Engineer: This site sets two chemical demands side by side. One part is a greasy helical surface with aromatic rings, which wants close-fitting nonpolar side chains. Around it lie lysines, arginines and polar groups, which want partners of matching charge or polarity. The target is an HNH homing endonuclease, from a family of DNA-cutting enzymes, and the binder is an 84-residue minibinder of four helices.
Target sequence: MEKWKDIVEYEGLYQVSNLGNVYSFKTNKYLKPSGDKYLHVILSKNNRTKTVRIHRLVAEAFIPNQDNKPQVNHIDGDRYNNNVKNLEWLTCKENIVHAYDYLGKVASTTNAHNSNKVRCEVIEKSNGNSIIFDSIKEAENYYGVHTNTFSRAITKQNGKMRKYNIRKLD
Starting design: MPLPSEADAEIAALAEIARDAMEEILAELRAQGIPPTRESLLAAIDDPGLSPLDRMRRRFAERGIDPDDMNLAFNEYVRRLRQQ

Structure prediction before any mutation:
Amino acid sequence: MEKWKDIVEYEGLYQVSNLGNVYSFKTNKYLKPSGDKYLHVILSKNNRTKTVRIHRLVAEAFIPNQDNKPQVNHIDGDRYNNNVKNLEWLTCKENIVHAYDYLGKVASTTNAHNSNKVRCEVIEKSNGNSIIFDSIKEAENYYGVHTNTFSRAITKQNGKMRKYNIRKLD
Amino acid sequence: MPLPSEADAEIAALAEIARDAMEEILAELRAQGIPPTRESLLAAIDDPGLSPLDRMRRRFAERGIDPDDMNLAFNEYVRRLRQQ
Repeated sequence: MEKWKDIVEYEGLYQVSNLGNVYSFKTNKYLKPSGDKYLHVILSKNNRTKTVRIHRLVAEAFIPNQDNKPQVNHIDGDRYNNNVKNLEWLTCKENIVHAYDYLGKVASTTNAHNSNKVRCEVIEKSNGNSIIFDSIKEAENYYGVHTNTFSRAITKQNGKMRKYNIRKLD
Repeated sequence: MPLPSEADAEIAALAEIARDAMEEILAELRAQGIPPTRESLLAAIDDPGLSPLDRMRRRFAERGIDPDDMNLAFNEYVRRLRQQ
């Protein structure tokens, strides 16, 4: 199941596999990957060296790129998993759309839990102080009350509590 | 997960740029009275010259970020959304 192809510009010197392995015909050894952000290897030709990213070597060798997409993405999010099955050519536009789809999932979950992004004003009765919060949850955390205390007061008691008056602003 | 690496810290910073770019795109759609959908998002991204994509590319370029780093930025942004 492992397949090998020549690396462009290094034909006869190095090959890359669909599993992310790189082989040197000069030394008859697999190259050891290194790197933090991306796994890479160092290729040598004519006494010159070049650091190349393994995920790009795999994608360039095994994945057609008719649309000339500029980026190679790790589908599972593991930047060390350079199996060809985990790689795809991608554009910045496609990245943005993918993130938007997940943003919709978060919004749907928030709506199911009675969204905490409703702005509110809390007035402390003892001193008259008024503070505006970006969410009811934020207000609950600030005053150290139990989860949903202010939310329930708004729903059940018209925002009136012993120590506080609360109202939604959105 | 092992101890955070320097790359992990850099990826976290890239995720902030990705979030800011998304918020900017959505803000532009709101300012134009256009409901956000996959289609309107794509149309806003394709607008040449002053598009949110060009602005994001400039922000990445100012930080010395290459094209593959955009994948890391958005993957981390999505990962953070999933944890909310």

Analyst: One caution covers everything here: whether a change is said to help, hurt or do nothing, that verdict is computed, as are the structures, and none of it is measured. In the modelled start, helix 1 and helix 4 carry acids that face the target's K37, R53, R56 and R79. Nonpolar residues from all four helices cover the target's helical stretch from C92 to L103.

Engineer: Take F74I first. F74 is in the binder's helix 4 and packs against the target's N95, I96 and A99. Does the edit raise, lower or preserve binding?

Analyst: It lowers it, by a large predicted margin, so the parent stays. The model gives no trustworthy placement for this mutant, so there are no new contacts to read. Isoleucine lacks the aromatic ring, and the likely cost is lost surface against the target's helix.

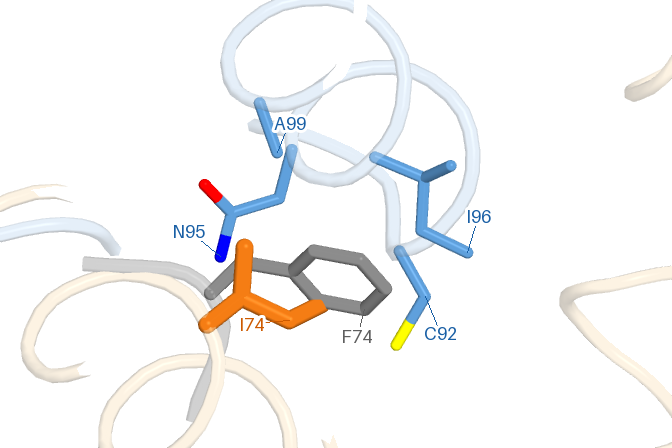
Close-up of F74I, with the old side chain gray, the new one orange, and the target's C92, N95, I96 and A99 blue. Here and below, any dashes link polar atoms that lie close in one sampled model; the description keeps to bonds found in a majority of the models.

Engineer: Next, M22F. M22 in helix 1 lies against the target's I96, A99, Y100 and L103. What is the expected outcome?

Analyst: Probably diminished binding, and the parent is kept. F22 still meets the target's I96, Y100 and L103 but loses A99. Nearby, the binder's L41 lets go of the target's V97, and L42 of K93. A stiff ring probably fits this surface less well than methionine's flexible chain.

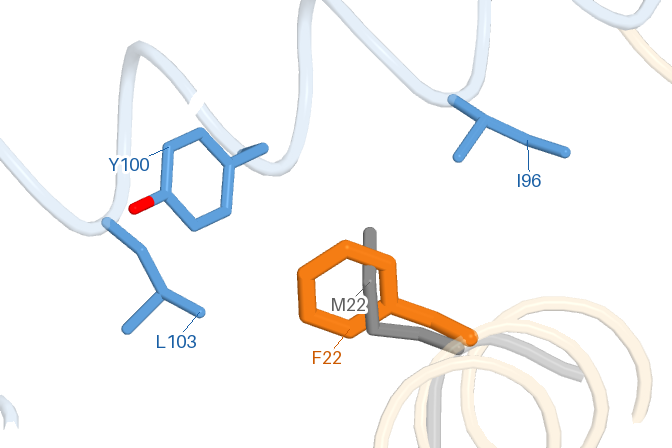
M22F, with the old binder laid onto the new pose, beside the target's I96, Y100 and L103.

Engineer: L72Y, then. L72 in helix 4 packs on the target's K37, Y38 and R79. Does tyrosine make this a weaker binder?

Analyst: Yes, much weaker by prediction, and the parent is unchanged. No dependable pose comes out for the mutant, so its contacts stay unknown. Tyrosine is larger than leucine and carries a polar hydroxyl, so poor fit is a reasonable guess.

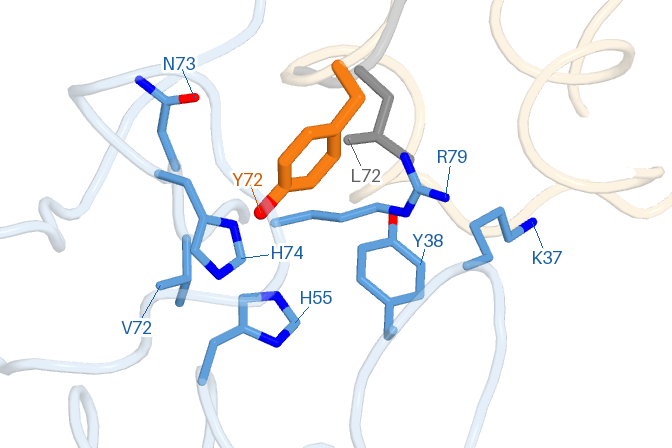
L72Y, with the mutant laid onto the earlier pose, near target residues including K37, Y38 and R79.

Engineer: Same position, different ring: L72W. The parent's leucine still sits on the target's K37, Y38 and R79. Is binding raised, lowered or preserved?

Analyst: Lowered, again by a wide predicted margin, and L72 remains. Here too the model fails to settle the mutant against the target. Tryptophan is bulkier still, which fits the idea that space is limited here.

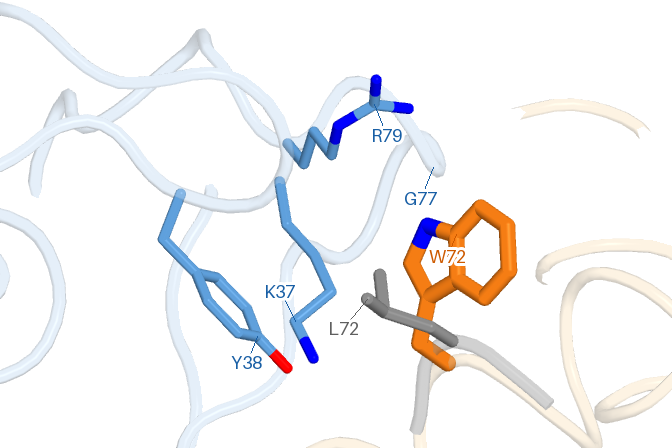
L72W, with the mutant laid onto the earlier pose, near the target's K37, Y38, G77 and R79.

Engineer: L41I is a gentler edit. L41 in helix 2 packs on the target's I96, V97 and Y100. What should we expect?

Analyst: Probably unchanged binding, so the parent keeps its leucine. I41 touches only the target's Y100, and the binder's M56 loses its contact with C92. The contacts alone would suggest a loss, so they don't explain the neutral result. The two side chains are close in size and equally nonpolar, which may be why little changes.

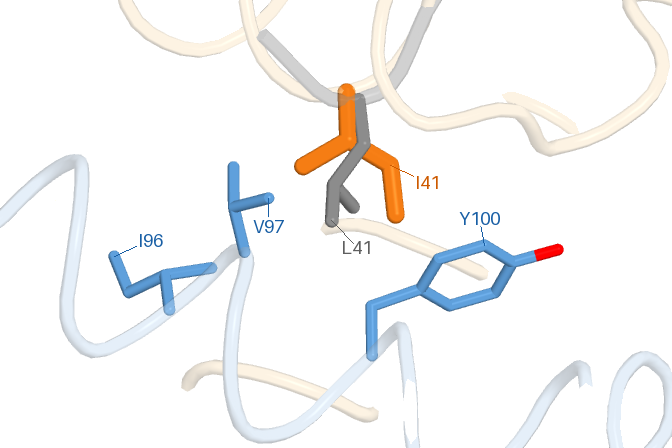
L41I, with the old binder laid onto the new pose, beside the target's I96, V97 and Y100.

Engineer: Now a charge edit, D46N. D46 in helix 2 forms a salt bridge with the target's K93. Does removing the charge make the binder weaker?

Analyst: No, a much stronger one by prediction, and N46 joins the parent. N46 hydrogen-bonds to the target's K93 in place of the salt bridge. Some nonpolar contacts also go: the binder's I25 with I96, L41 with V97, and L42 with K93. The contact list doesn't account for the gain. One possible reason is that a neutral amide costs less to strip of water than a charged acid.

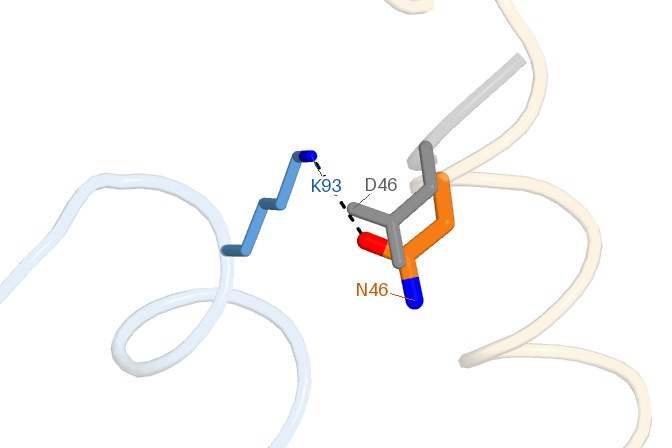
D46N beside the target's K93.

Engineer: With N46 in place, V78M. V78 in helix 4 packs on the target's A99 and Y102. Raise, lower or preserve?

Analyst: It lowers predicted binding sharply, and the parent keeps V78. M78 reaches the target's A99 and Y102 and adds H98. Elsewhere, the binder's I25 meets I96 and M70 meets Q71. More contacts with a worse result means the contacts don't explain it; the longer side chain may simply be harder to accommodate.

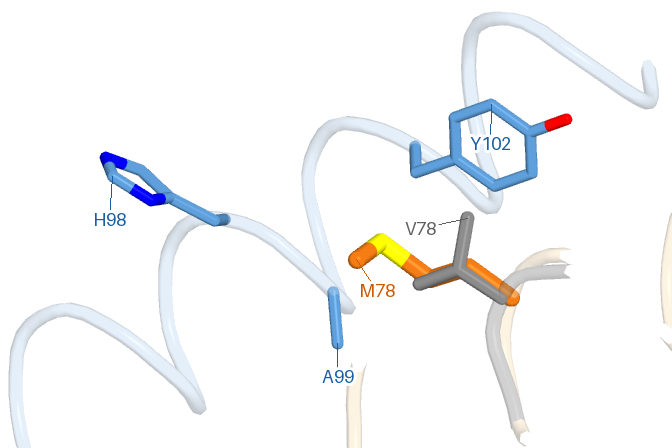
V78M, with the old binder laid onto the new pose, near the target's H98, A99 and Y102.

Engineer: I11Y goes back to helix 1, where I11 packs on the target's R79. What is the likely outcome?

Analyst: Probably much diminished binding, so I11 stays. The model offers no pose reliable enough to show what Y11 touches. The added bulk and the hydroxyl are the obvious suspects, though that is only an inference.

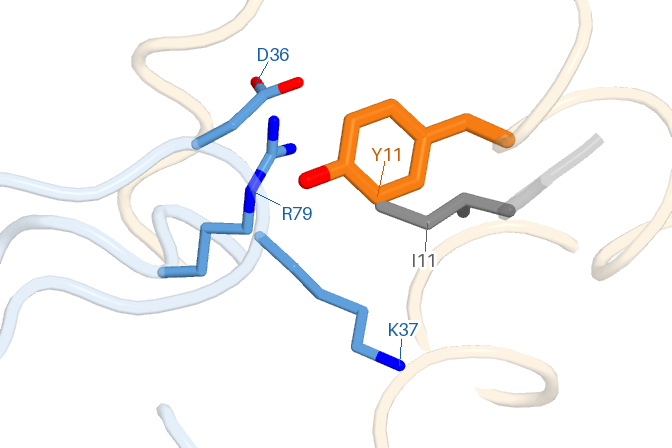
I11Y, with the mutant laid onto the earlier pose, near the target's D36, K37 and R79.

Engineer: L53F looks like a chance to fill space. L53 in helix 3 makes only slight contact with the target's I96 in the parent. Is the mutant weaker?

Analyst: Yes, far weaker by prediction, and the parent holds. F53 packs on the target's C92, K93 and I96. The binder's I25 and M56 also gain contact with I96, and L41 with V97. None of this explains the loss. Perhaps the large ring gains its contacts at the expense of the fit around it.

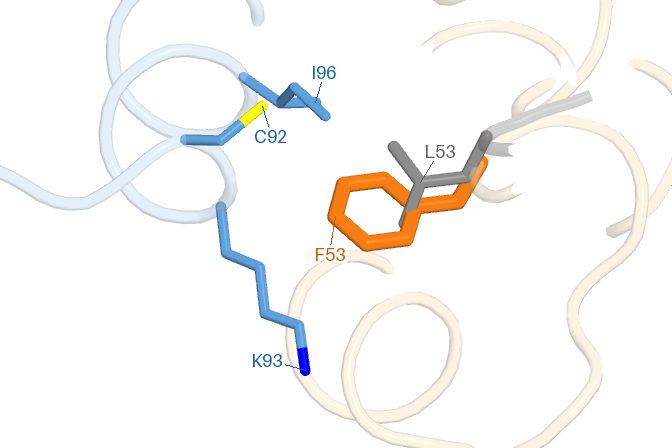
L53F beside the target's C92, K93 and I96.

Engineer: N71D adds a charge in helix 4. N71 packs on the target's Q71 and N73, and its side chain hydrogen-bonds to N95 and to the backbone of V72. What does the acid do?

Analyst: It lowers predicted binding by a large margin, and the parent keeps N71. D71 hydrogen-bonds to the target's Q71 and N95 and to the backbone of N73, but loses the one to V72's backbone. The bond count doesn't suffer, so the charge is the likelier problem: the target residues it touches are all neutral.

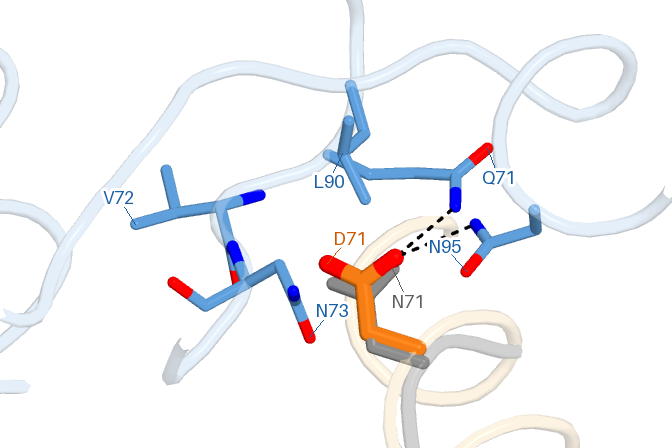
N71D near the target's Q71, V72, N73, L90 and N95.

Engineer: Two edits together now, L41M and L50F. In the parent, L41 packs on the target's Y100, while L50, in a loop, has no lasting contact with the target. What is expected?

Analyst: Probably improved binding, and both edits enter the parent. M41 still packs on the target's Y100, and F50 still has no lasting contact. New contacts appear elsewhere: the backbone of the binder's T37 hydrogen-bonds to Y100, M56 packs on I96, and Q84 on T147. Since the edits came as a pair, neither can be credited alone.

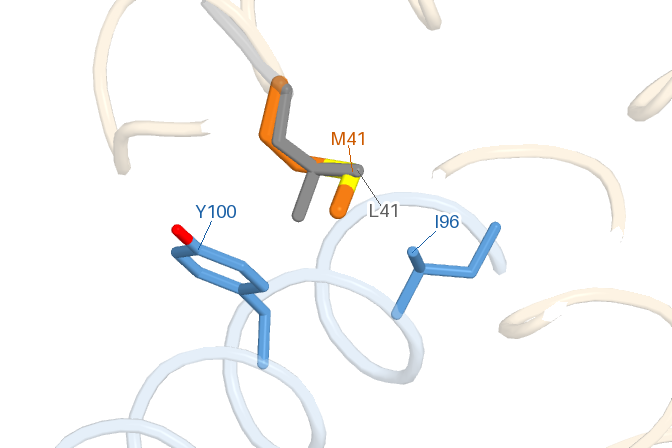
L41M, with the old binder laid onto the new pose, beside the target's I96 and Y100.

Engineer: Back to position 74 with F74W. The parent's F74 packs on the target's N95 and I96. Does a larger ring weaken the binder?

Analyst: Yes, weaker by prediction, so F74 stays. W74 packs on the target's N95, I96 and A99. The binder's P36 gains packing on Y100 and R82 a hydrogen bond to Y102, while T37's backbone loses its bond to Y100. Taken with F74I, the pattern suggests that phenylalanine's size suits this spot.

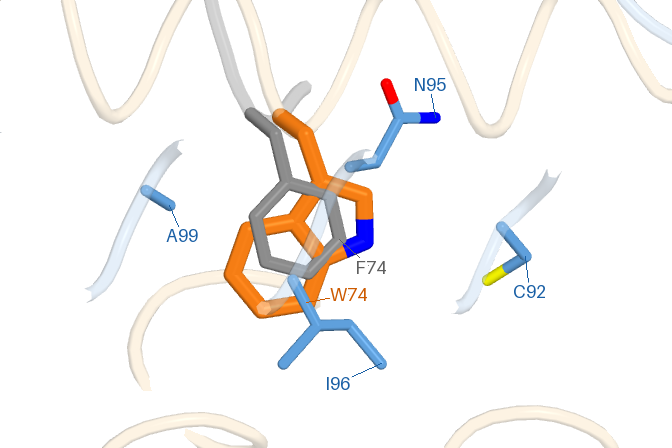
F74W near the target's C92, N95, I96 and A99.

Engineer: L81M, near the end of helix 4. L81 packs on the target's Y102 and L103. Raise, lower or preserve?

Analyst: It lowers predicted binding, and the parent is unchanged. M81 keeps the target's L103 but loses Y102. The binder's M22 also loses A99, L26 loses Y100, and T37's backbone loses its bond to Y100. Contacts gained by M70 with Q71 and Y77 with L103 don't seem to compensate. Leucine's compact shape probably fits better here.

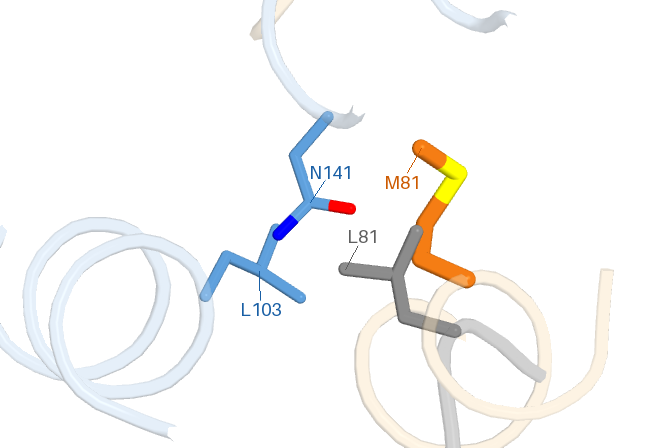
L81M, with the old binder laid onto the new pose, near the target's L103 and N141.

Engineer: If big rings are a problem at position 72, try small: L72A. The leucine packs on the target's K37, Y38 and R79. What is the likely result?

Analyst: Probably much diminished binding, and L72 stays. A72 only grazes the target's Y38 and R79. T37's backbone bond to Y100 goes too, along with the binder's P67 on P70 and Q84 on T147. Alanine is probably too short to cover this patch.

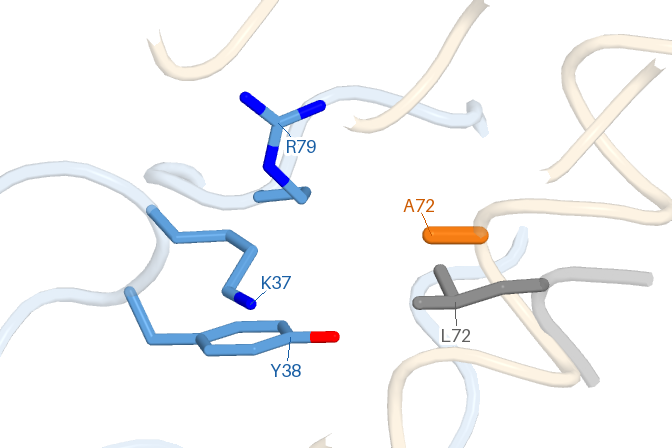
L72A beside the target's K37, Y38 and R79.

Engineer: Y77V trims a ring in helix 4. Y77 packs on the target's A99. Is the mutant a weaker binder?

Analyst: Yes, much weaker by prediction, so the parent keeps Y77. V77 has no lasting contact with the target. The backbones of the binder's P36 and T37 lose their bonds to Y100, and R30 loses its salt bridge with E124; M22's backbone gains a bond to Y100. Valine is probably too small to replace the ring.

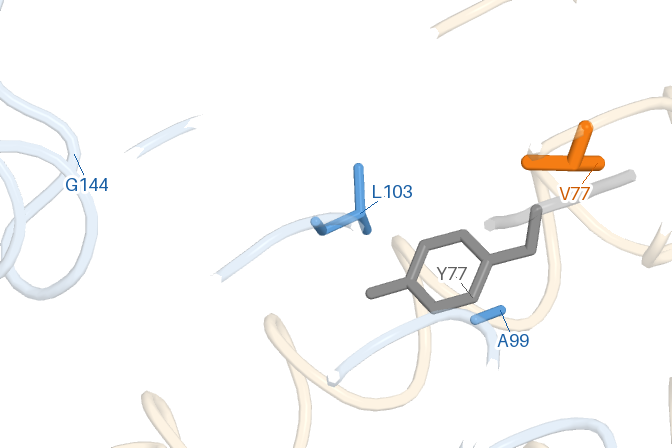
Y77V near the target's A99, L103 and G144.

Engineer: M41V returns to helix 2. M41 packs on the target's Y100. Does valine raise, lower or preserve binding?

Analyst: It raises it, by prediction, and V41 replaces M41 in the parent. V41 still packs on the target's Y100, and the binder's R38 now does too. Against that, R30 loses E124 and Y143, and L42 loses V97. The contacts don't clearly explain the gain; a shorter, stiffer side chain may sit more comfortably against the ring.

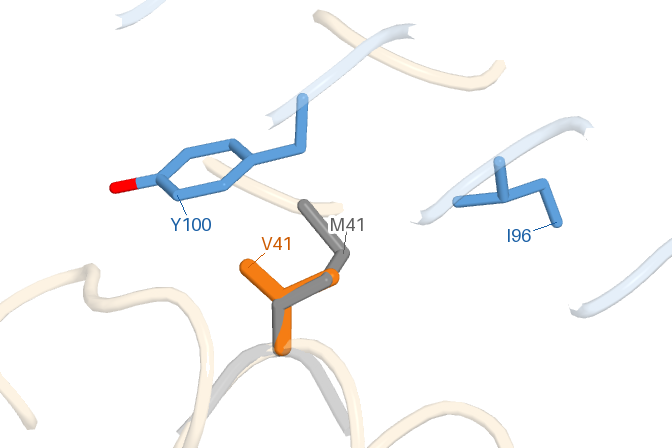
M41V beside the target's I96 and Y100.

Engineer: E10P, near the start of helix 1. E10 forms a salt bridge with the target's K37. What is expected?

Analyst: Probably much diminished binding, and E10 stays. P10 has no lasting contact with the target. The binder's S5 and A7 lose their hydrogen bonds to D36, while D69 gains a salt bridge with R53 and N71 a bond to N73. Proline can't pair with lysine, and it tends to disrupt helices, so both effects may contribute.

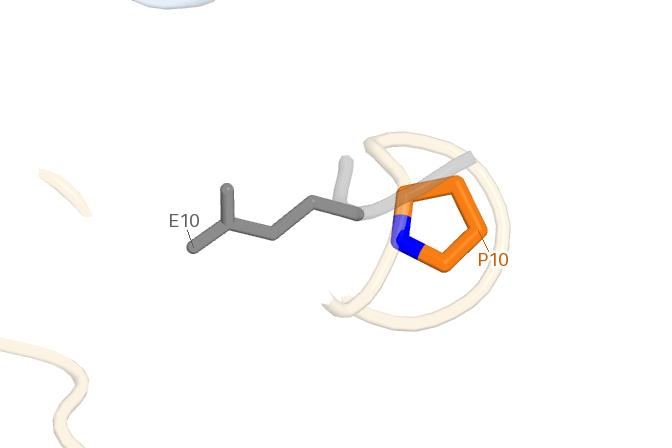
E10P, with the old binder laid onto the new pose; no target residue is close enough to be drawn.

Engineer: Which design stands at the end?

Analyst: The one carrying L41V, D46N and L50F, predicted to bind far better than the start, with a confidently modelled interface.
Final design: MPLPSEADAEIAALAEIARDAMEEILAELRAQGIPPTRESVLAAINDPGFSPLDRMRRRFAERGIDPDDMNLAFNEYVRRLRQQ

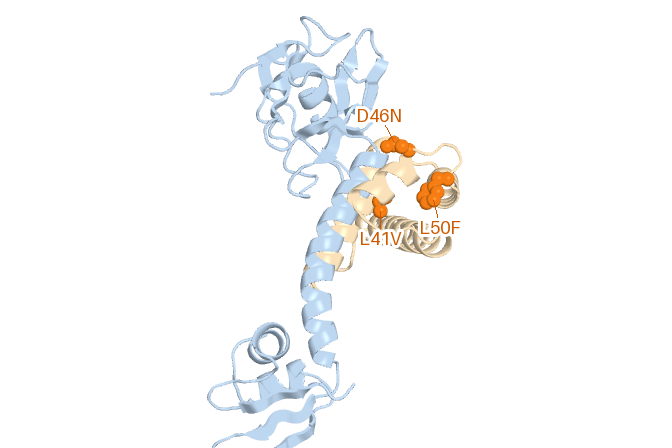
The whole final complex, target pale blue and binder pale orange, with the side chains that differ from the start as orange spheres.

Engineer: So what does this target want from a binder?

Analyst: The predictions favor a closely fitted nonpolar face on helix 4. Position 72 wants leucine over the target's K37, Y38 and R79, since alanine, tyrosine and tryptophan all fare much worse. Position 74 wants phenylalanine, because isoleucine and tryptophan both lose. Keep Y77, V78 and L81 against the target's A99, Y102 and L103.

On the other helices, they favor M22, I11 and L53 over the aromatic residues tried there. Position 41 is more forgiving: isoleucine matches leucine, and valine beats methionine, though methionine's own gain came together with L50F and can't be separated from it.

For polar groups, context matters. Keep E10 facing the target's K37, and avoid proline there. Yet asparagine is favored over aspartate at both 46 and 71, even though 46 faces a lysine. A salt bridge is no guarantee of a better design, and neither is a longer list of contacts.